Editing a minibinder against an Aquisalimonas 4VR protein

A tryptophan on a target helix lay at the heart of the site, among alanines and other nonpolar residues, with charged side chains toward the edges. The target was a 4-vinyl reductase 4VR domain-containing protein from Aquisalimonas, possibly just one domain of it, and the binder had 64 residues. All structures and binding effects described here were computed, and none was measured.

Target sequence: MAMVNSESVQRDPGTGECMLDGMAVLMLPREEMARLQGAATGGVAEAAWQSAARRSAAEWCRQEASRSPAEPATIVARYLDSLSRRGWGRFEVIYCRPSDCGAAVRVYNSPFAAAATRPEHSCRTFVAWLEGAMNWACDDPDLAAIAEERQCAAAGAEACEFVVRPSVICDDD

Starting binder sequence: RSWAEEVVEEVVEEVKEARKENGGDEKISKEQIIAILKMQLIDDNQNFPIDEKLVEKALKLLKK

This is the structural model for those sequences.
Amino acid sequence: MAMVNSESVQRDPGTGECMLDGMAVLMLPREEMARLQGAATGGVAEAAWQSAARRSAAEWCRQEASRSPAEPATIVARYLDSLSRRGWGRFEVIYCRPSDCGAAVRVYNSPFAAAATRPEHSCRTFVAWLEGAMNWACDDPDLAAIAEERQCAAAGAEACEFVVRPSVICDDD
Amino acid sequence: RSWAEEVVEEVVEEVKEARKENGGDEKISKEQIIAILKMQLIDDNQNFPIDEKLVEKALKLLKK
Repeated sequence: MAMVNSESVQRDPGTGECMLDGMAVLMLPREEMARLQGAATGGVAEAAWQSAARRSAAEWCRQEASRSPAEPATIVARYLDSLSRRGWGRFEVIYCRPSDCGAAVRVYNSPFAAAATRPEHSCRTFVAWLEGAMNWACDDPDLAAIAEERQCAAAGAEACEFVVRPSVICDDD
Repeated sequence: RSWAEEVVEEVVEEVKEARKENGGDEKISKEQIIAILKMQLIDDNQNFPIDEKLVEKALKLLKK
């Protein structure tokens, strides 16, 4: 497991990039992202945050698949490993089955759970990231990936656990 | 149109779609716009500071 240390982050003066284990990254404090999630709570702001999160995860997977093609489940595993390497917690894939938009993931040391002030499920950014990655991997216009945090460290569990399931898209606006 | 303006327009569209789904023109604060923009950019390889001008542009577009 690679551990991020601000003193060990590599800077490339020629490109202006910050590199961690060969990946170009933006450095943000983990606590800031929990604060931003909290600011985008409720109503339209929450929906837009969840949508932005889904889009960012799907785009990461699309770009990774273009750069280094692999089976969809492998691309999703790379995404979750990237999140782990960047300090979002330790992501463990229990299963990932793109054929029916199914997945289960366990996360240790979630910054969202660590920042929670109430004993409730606190990691909706991870929910949205998993939905986005699995929407990309499933690649079925009739299905949407719907994720749920089944247990959360903020509520007393040892780790956060997420399940992703298919939902049939109903085109009845 | 610059890359920064494209990101702002994407976030504006996401908010508009969320308003349609929630059945209203709920207000969205400057702080909430900043949060959503940072989430959209979370995996971007470019070092892209969000400044007040971009936030004000997003708010202006959402009033139309």

That tryptophan, target W49, met A35, I36 and M39 of the binder's second helix. The binder's first helix ran past target V44, S51 and R55, and the loop after its second helix reached target W60 and R86. Each design was made from, and compared with, the parent, meaning the best sequence up to that point. All edits were to the binder.

Design 1 combined V15Y in the first helix with Q32L in the second, and was predicted to impair binding severely. No reliable placement on the target emerged. In the parent, V15 had only grazed target V44 and A48, while Q32 had hydrogen bonded to the backbone of target A39 and rested against A45. Leucine cannot make that bond, and tyrosine may have been too bulky.

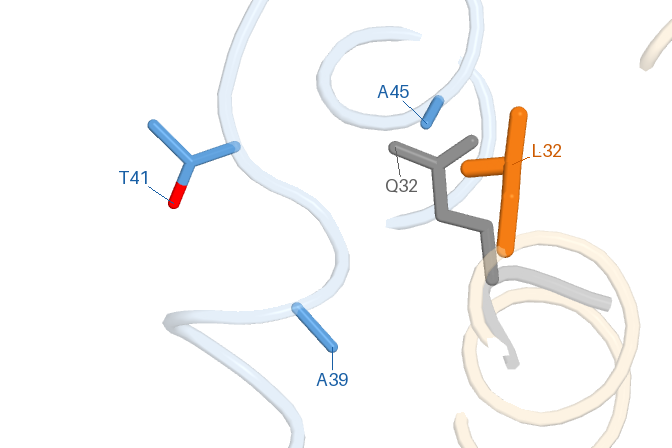
Q32L near target A39, T41 and A45, overlaid on the parent's pose, with the old side chain gray, the new one orange and target residues blue. These views use one predicted model apiece and draw its polar contacts as dashes; the discussion ignores those that don't recur across predictions.

Design 2 paired E14P in the first helix with Q32I, and was computed to be strongly unfavorable. P14 lay against target S51, A52 and R55 but lost the glutamate's salt bridge to R55. I32 touched target A39, A40 and A45 without the backbone hydrogen bond. Proline also tends to disrupt helices, so either edit could have been responsible.

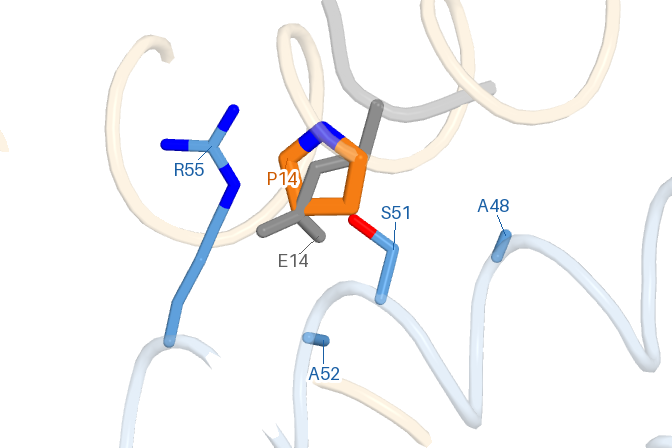
E14P with target A48, S51, A52 and R55.

Design 3 introduced N22L in the first helix and N45P in the loop after the second, and was predicted to improve binding. L22 kept the asparagine's contact with target V44 and added G43, while position 45 shifted from target A24 to L26. Nonpolar side chains plausibly suited these nonpolar surfaces, though their separate shares were unknown. Both edits were carried forward.

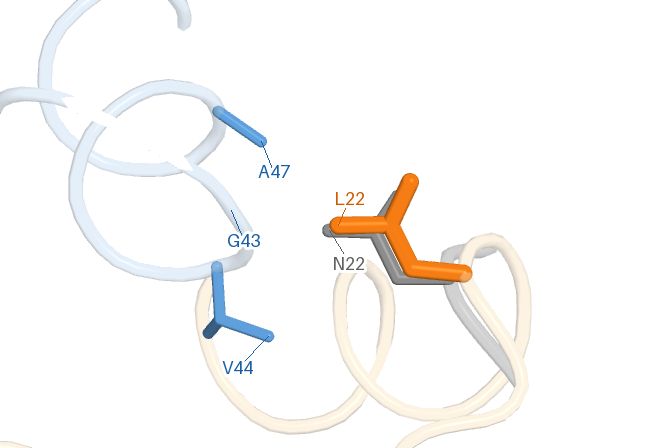
N22L with target G43, V44 and A47.

Design 4, with R19K in the first helix, I36V in the second and F48I in the following loop, was predicted to be neutral. K19 still touched target V44, and V36 still met A48 and W49, as befitted conservative swaps. I48 gave up the phenylalanine's contacts with target L26 and L28 at no evident net cost. The parent was retained.

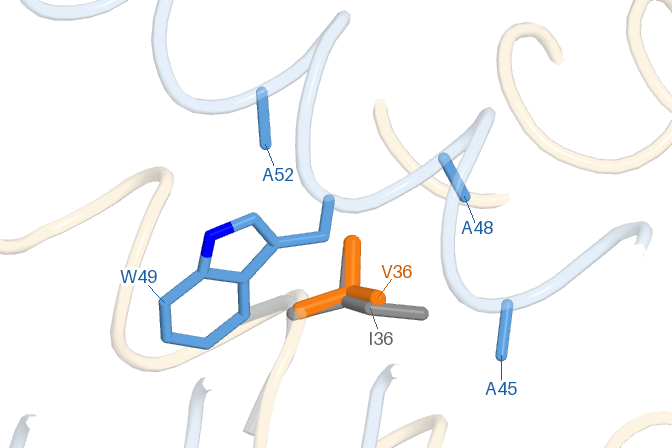
I36V with target A45, A48, W49 and A52.

Design 5 brought together E14I, E26V in the loop between the helices, and A35N in the second helix. The predicted effect was strongly negative, and the complex could not be modelled with confidence. The edits removed the groups that had bonded E14 to target S51 and R55, and E26 to the backbone of target V44. They also put a polar amide where alanine had fitted against target L36 and W49.

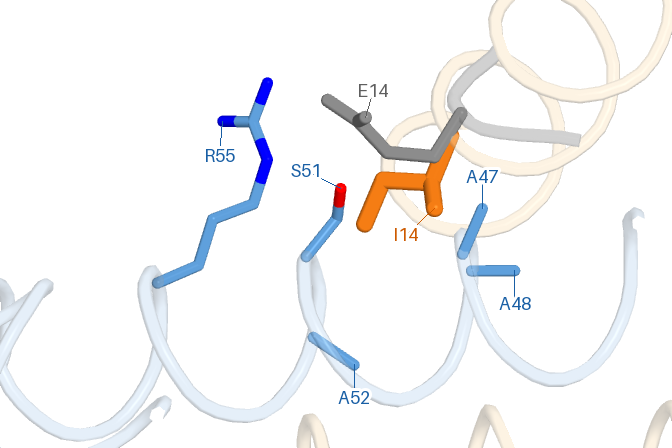
E14I overlaid on the parent's pose, with target A47, A48, S51, A52 and R55.

Design 6 made the loop edits G24S, I28L and D43H, and was computed to be favorable. S24 brushed target V44, and L28 preserved the contacts with V44 and A45. D43 had touched target W60 and formed a salt bridge with R86, whereas H43 nestled among S56, W60, Y79 and W129 and hydrogen bonded to Y79 and R86. Binder N47 also reached target L26. A ring with polar nitrogens seemed well matched to this aromatic, partly polar pocket, although histidine was not tested alone. All three edits entered the parent.

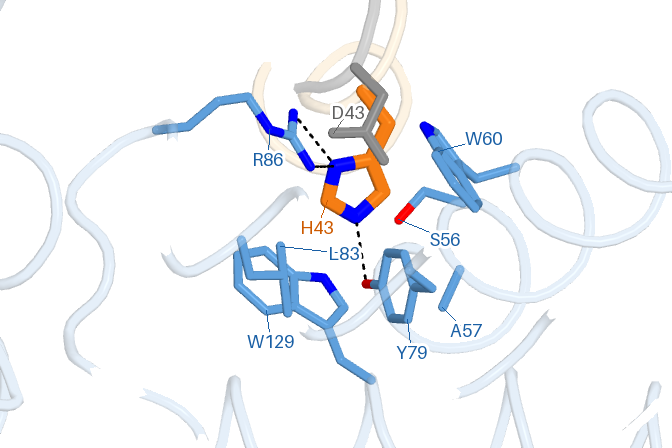
D43H with target S56, W60, Y79, R86 and W129.

Design 7 shortened two side chains of the second helix through Q40A and I42V, and was expected neither to help nor to hurt. Position 40 stayed at the fringe of the interface, near target A52 and S56. V42 lost target M33 but kept W88 and W129, which may have been enough. Neither edit was kept.

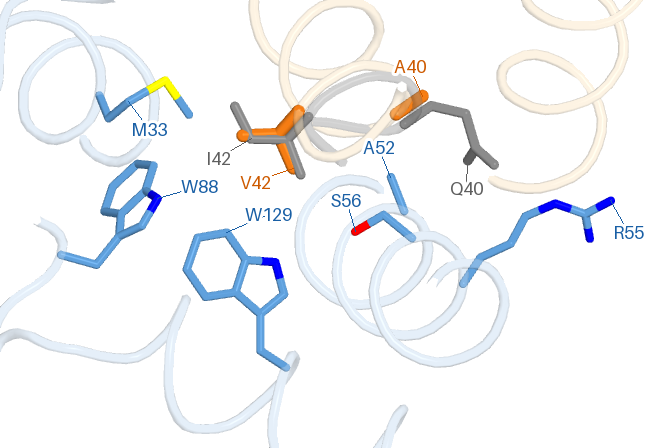
I42V and Q40A with target M33, A52, R55, S56, W88 and W129.

Design 8 combined E14D and V15F with K38A in the second helix, and was predicted to be deleterious. The shorter D14 held the salt bridge to target R55 but no longer reached A52, and F15 leaned on V44. A38 lost both the lysine's salt bridge to target E32 and its contact with L36. New contacts from binder E10 and Q40 to target R55 apparently did not compensate.

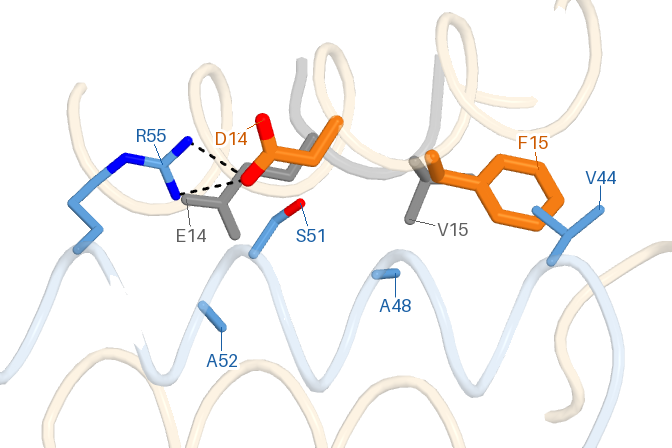
E14D and V15F with target V44, A48, S51, A52 and R55.

Design 9, carrying Q32W, A35F and H43I, was expected to hurt binding badly. It yielded no trustworthy bound structure. Large rings replaced the glutamine that had bonded to target A39 and the alanine beside L36 and W49, where they may have lacked room. Isoleucine could not reproduce the histidine's hydrogen bonds to target Y79 and R86.

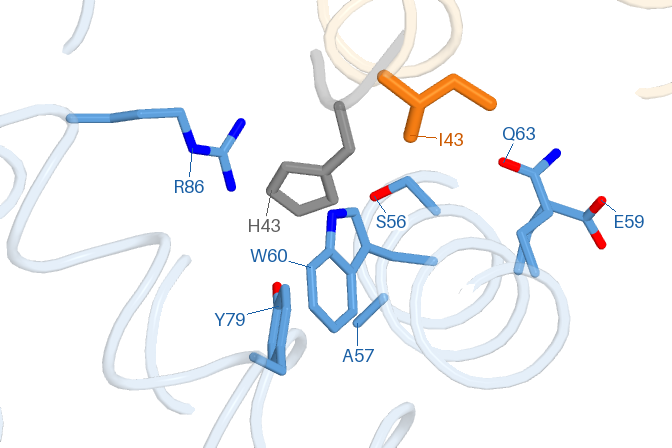
H43I overlaid on the parent's pose, with target S56, W60, Y79 and R86.

For design 10, K38V with H43N, the predicted effect was negative. V38 touched target M33 and L36 but could form no salt bridge with E32. N43 kept hydrogen bonds to target Y79 and R86 and added bonding to S56, yet lost W129. Extra hydrogen bonding was therefore no guarantee of a better design, perhaps because the lysine's charge or the histidine's ring mattered more.

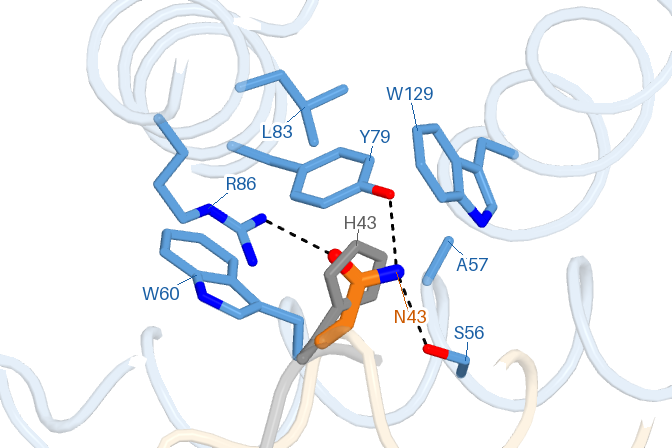
H43N with target S56, W60, Y79, R86 and W129.

Design 11 placed E31W and Q40D in the second helix, and was predicted to leave binding about the same. E31 had formed a salt bridge with target R35 and touched A39, while W31 found no lasting partner. D40 gained a salt bridge to target R55. The two changes may have cancelled, or both may have mattered little. The parent stood.

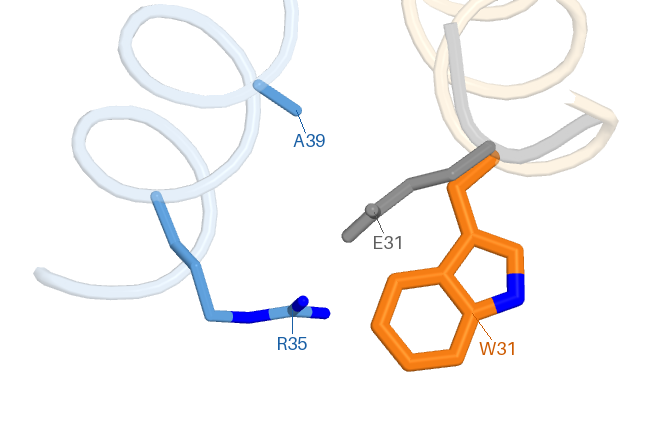
E31W with target R35 and A39.

Design 12, K38L with H43M, was computed to be highly unfavorable. L38 retained target L36 but lost the salt bridge to E32. M43 touched only target L83, abandoning the histidine's aromatic neighbors and hydrogen bonds. Design 10 had lost the same salt bridge with a smaller penalty, which suggested that position 43 needed polar groups, though the edits at 38 also differed.

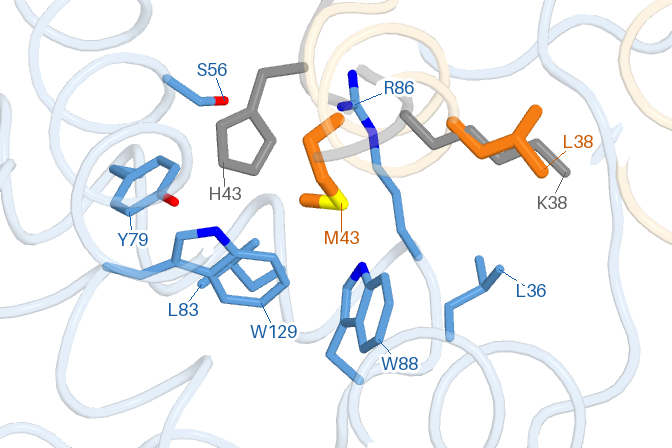
H43M and K38L with target L36, S56, Y79, L83, R86 and W129.

Design 13 joined A18S in the first helix to E26Y, and was predicted to impair binding. S18 kept target V44 but lost A47, and a hydroxyl probably suited this nonpolar patch less than a bare methyl. Y26 still lay against target V44, but without the glutamate's hydrogen bond to its backbone. Binder E14 also slipped away from target A52.

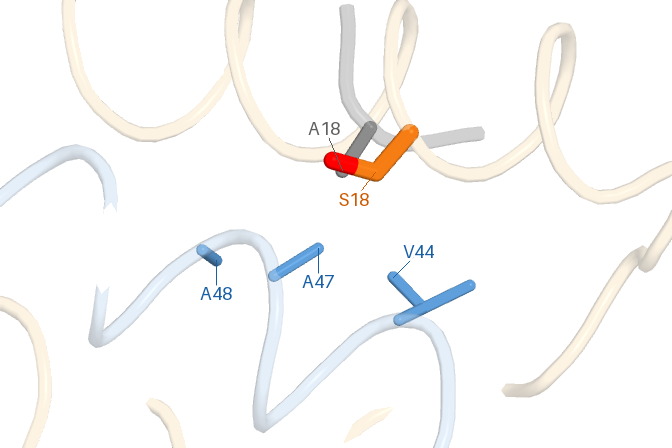
A18S with target V44, A47 and A48.

Design 14, comprising R19L, E26V and Q40M, was expected to hurt greatly. Its position on the target was too uncertain to give contacts. In the parent, R19 and E26 had both touched target V44, and Q40 had only skimmed A52, R55 and S56. As in design 5, valine at 26 could not supply the hydrogen bond to the target backbone, making it a plausible but unproven cause.

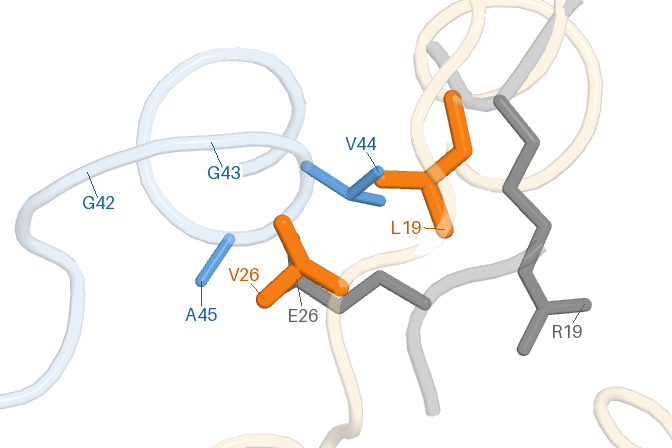
E26V and R19L overlaid on the parent's pose, with target G42, G43, V44 and A45.

Design 15 combined V15D, E26M and the loop edit N47F, and was predicted to be severely deleterious. D15 put a charge near nonpolar target V44. M26 lost the backbone hydrogen bond and merely grazed V44, while F47 lost the asparagine's contact with target L26. The salt bridge from binder K38 to target E32 vanished too, hinting at a disturbance beyond the edited positions.

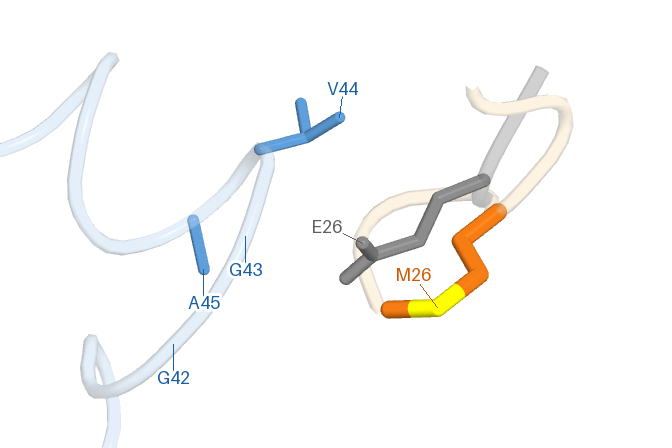
E26M with target G42, G43, V44 and A45.

Design 16, E14L with Q40Y, was predicted to be beneficial. L14 lay against target S51, A52 and R55, giving up the glutamate's salt bridge and its hydrogen bond to the A52 backbone. Binder E10 and E17 now formed salt bridges with target R55, and binder A18 gained target A48. Y40 remained as peripheral as the glutamine, so its contacts explained little. Leucine favors helices more than proline, isoleucine or aspartate, and may have covered this surface while its neighbors took over the charge pairing. Both edits were kept.

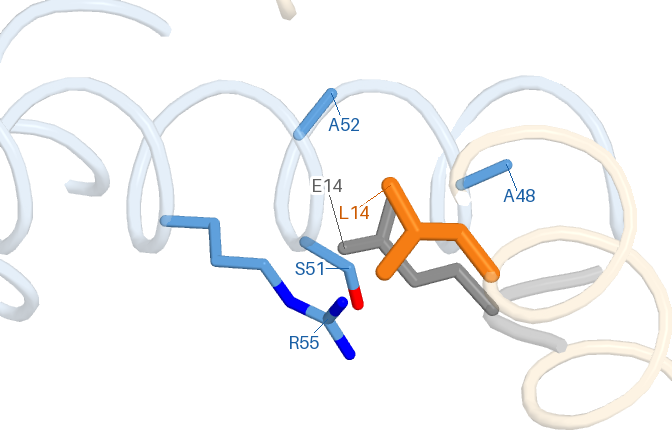
E14L with target A48, S51, A52 and R55.

Design 16 was the best overall, carrying E14L, N22L, G24S, I28L, Q40Y, D43H and N45P. Its predicted binding was far better than that of the start, and its interface was modelled with confidence.

Final binder sequence: RSWAEEVVEEVVELVKEARKELGSDEKLSKEQIIAILKMYLIHDPQNFPIDEKLVEKALKLLKK

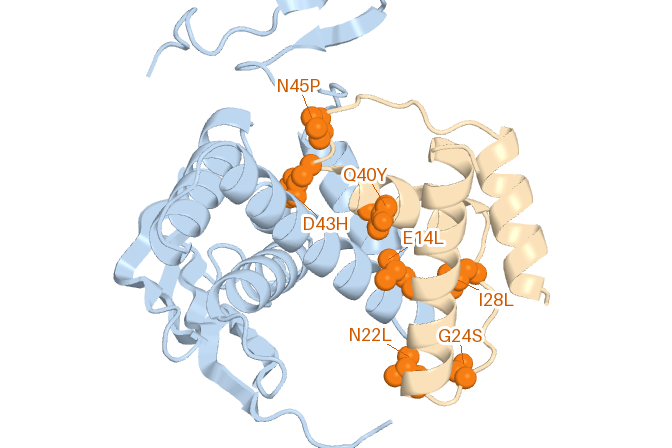
The whole final complex, with the target pale blue, the binder pale orange and side chains differing from the start as orange spheres.

The predictions favored a nonpolar core in the binder's second helix: small A35 against target L36 and W49, an aliphatic residue at 36, M39 among target W49, A52, A53, T125 and W129, and isoleucine or valine at 42 beside target W88 and W129. M39 was never varied, so its role rested on contacts alone. They also favored A18, L22 and L28 along target residues 43 to 48, and L14 flanked by glutamates that paired with target R55.

Around that core, the predictions favored polar side chains with specific partners: E26 and Q32 for the backbone of target V44 and A39, K38 for target E32, and H43 for the pocket at target W60, Y79, R86 and W129. Every design that replaced one of these four fared worse, although always with other edits present. Position 40 accepted varied chemistry, and E31 appeared dispensable alongside Q40D. The changes to avoid, on the same grouped evidence, were nonpolar replacements of those four polar residues, proline at 14, aromatic or acidic residues at 15, and anything larger than alanine at 35.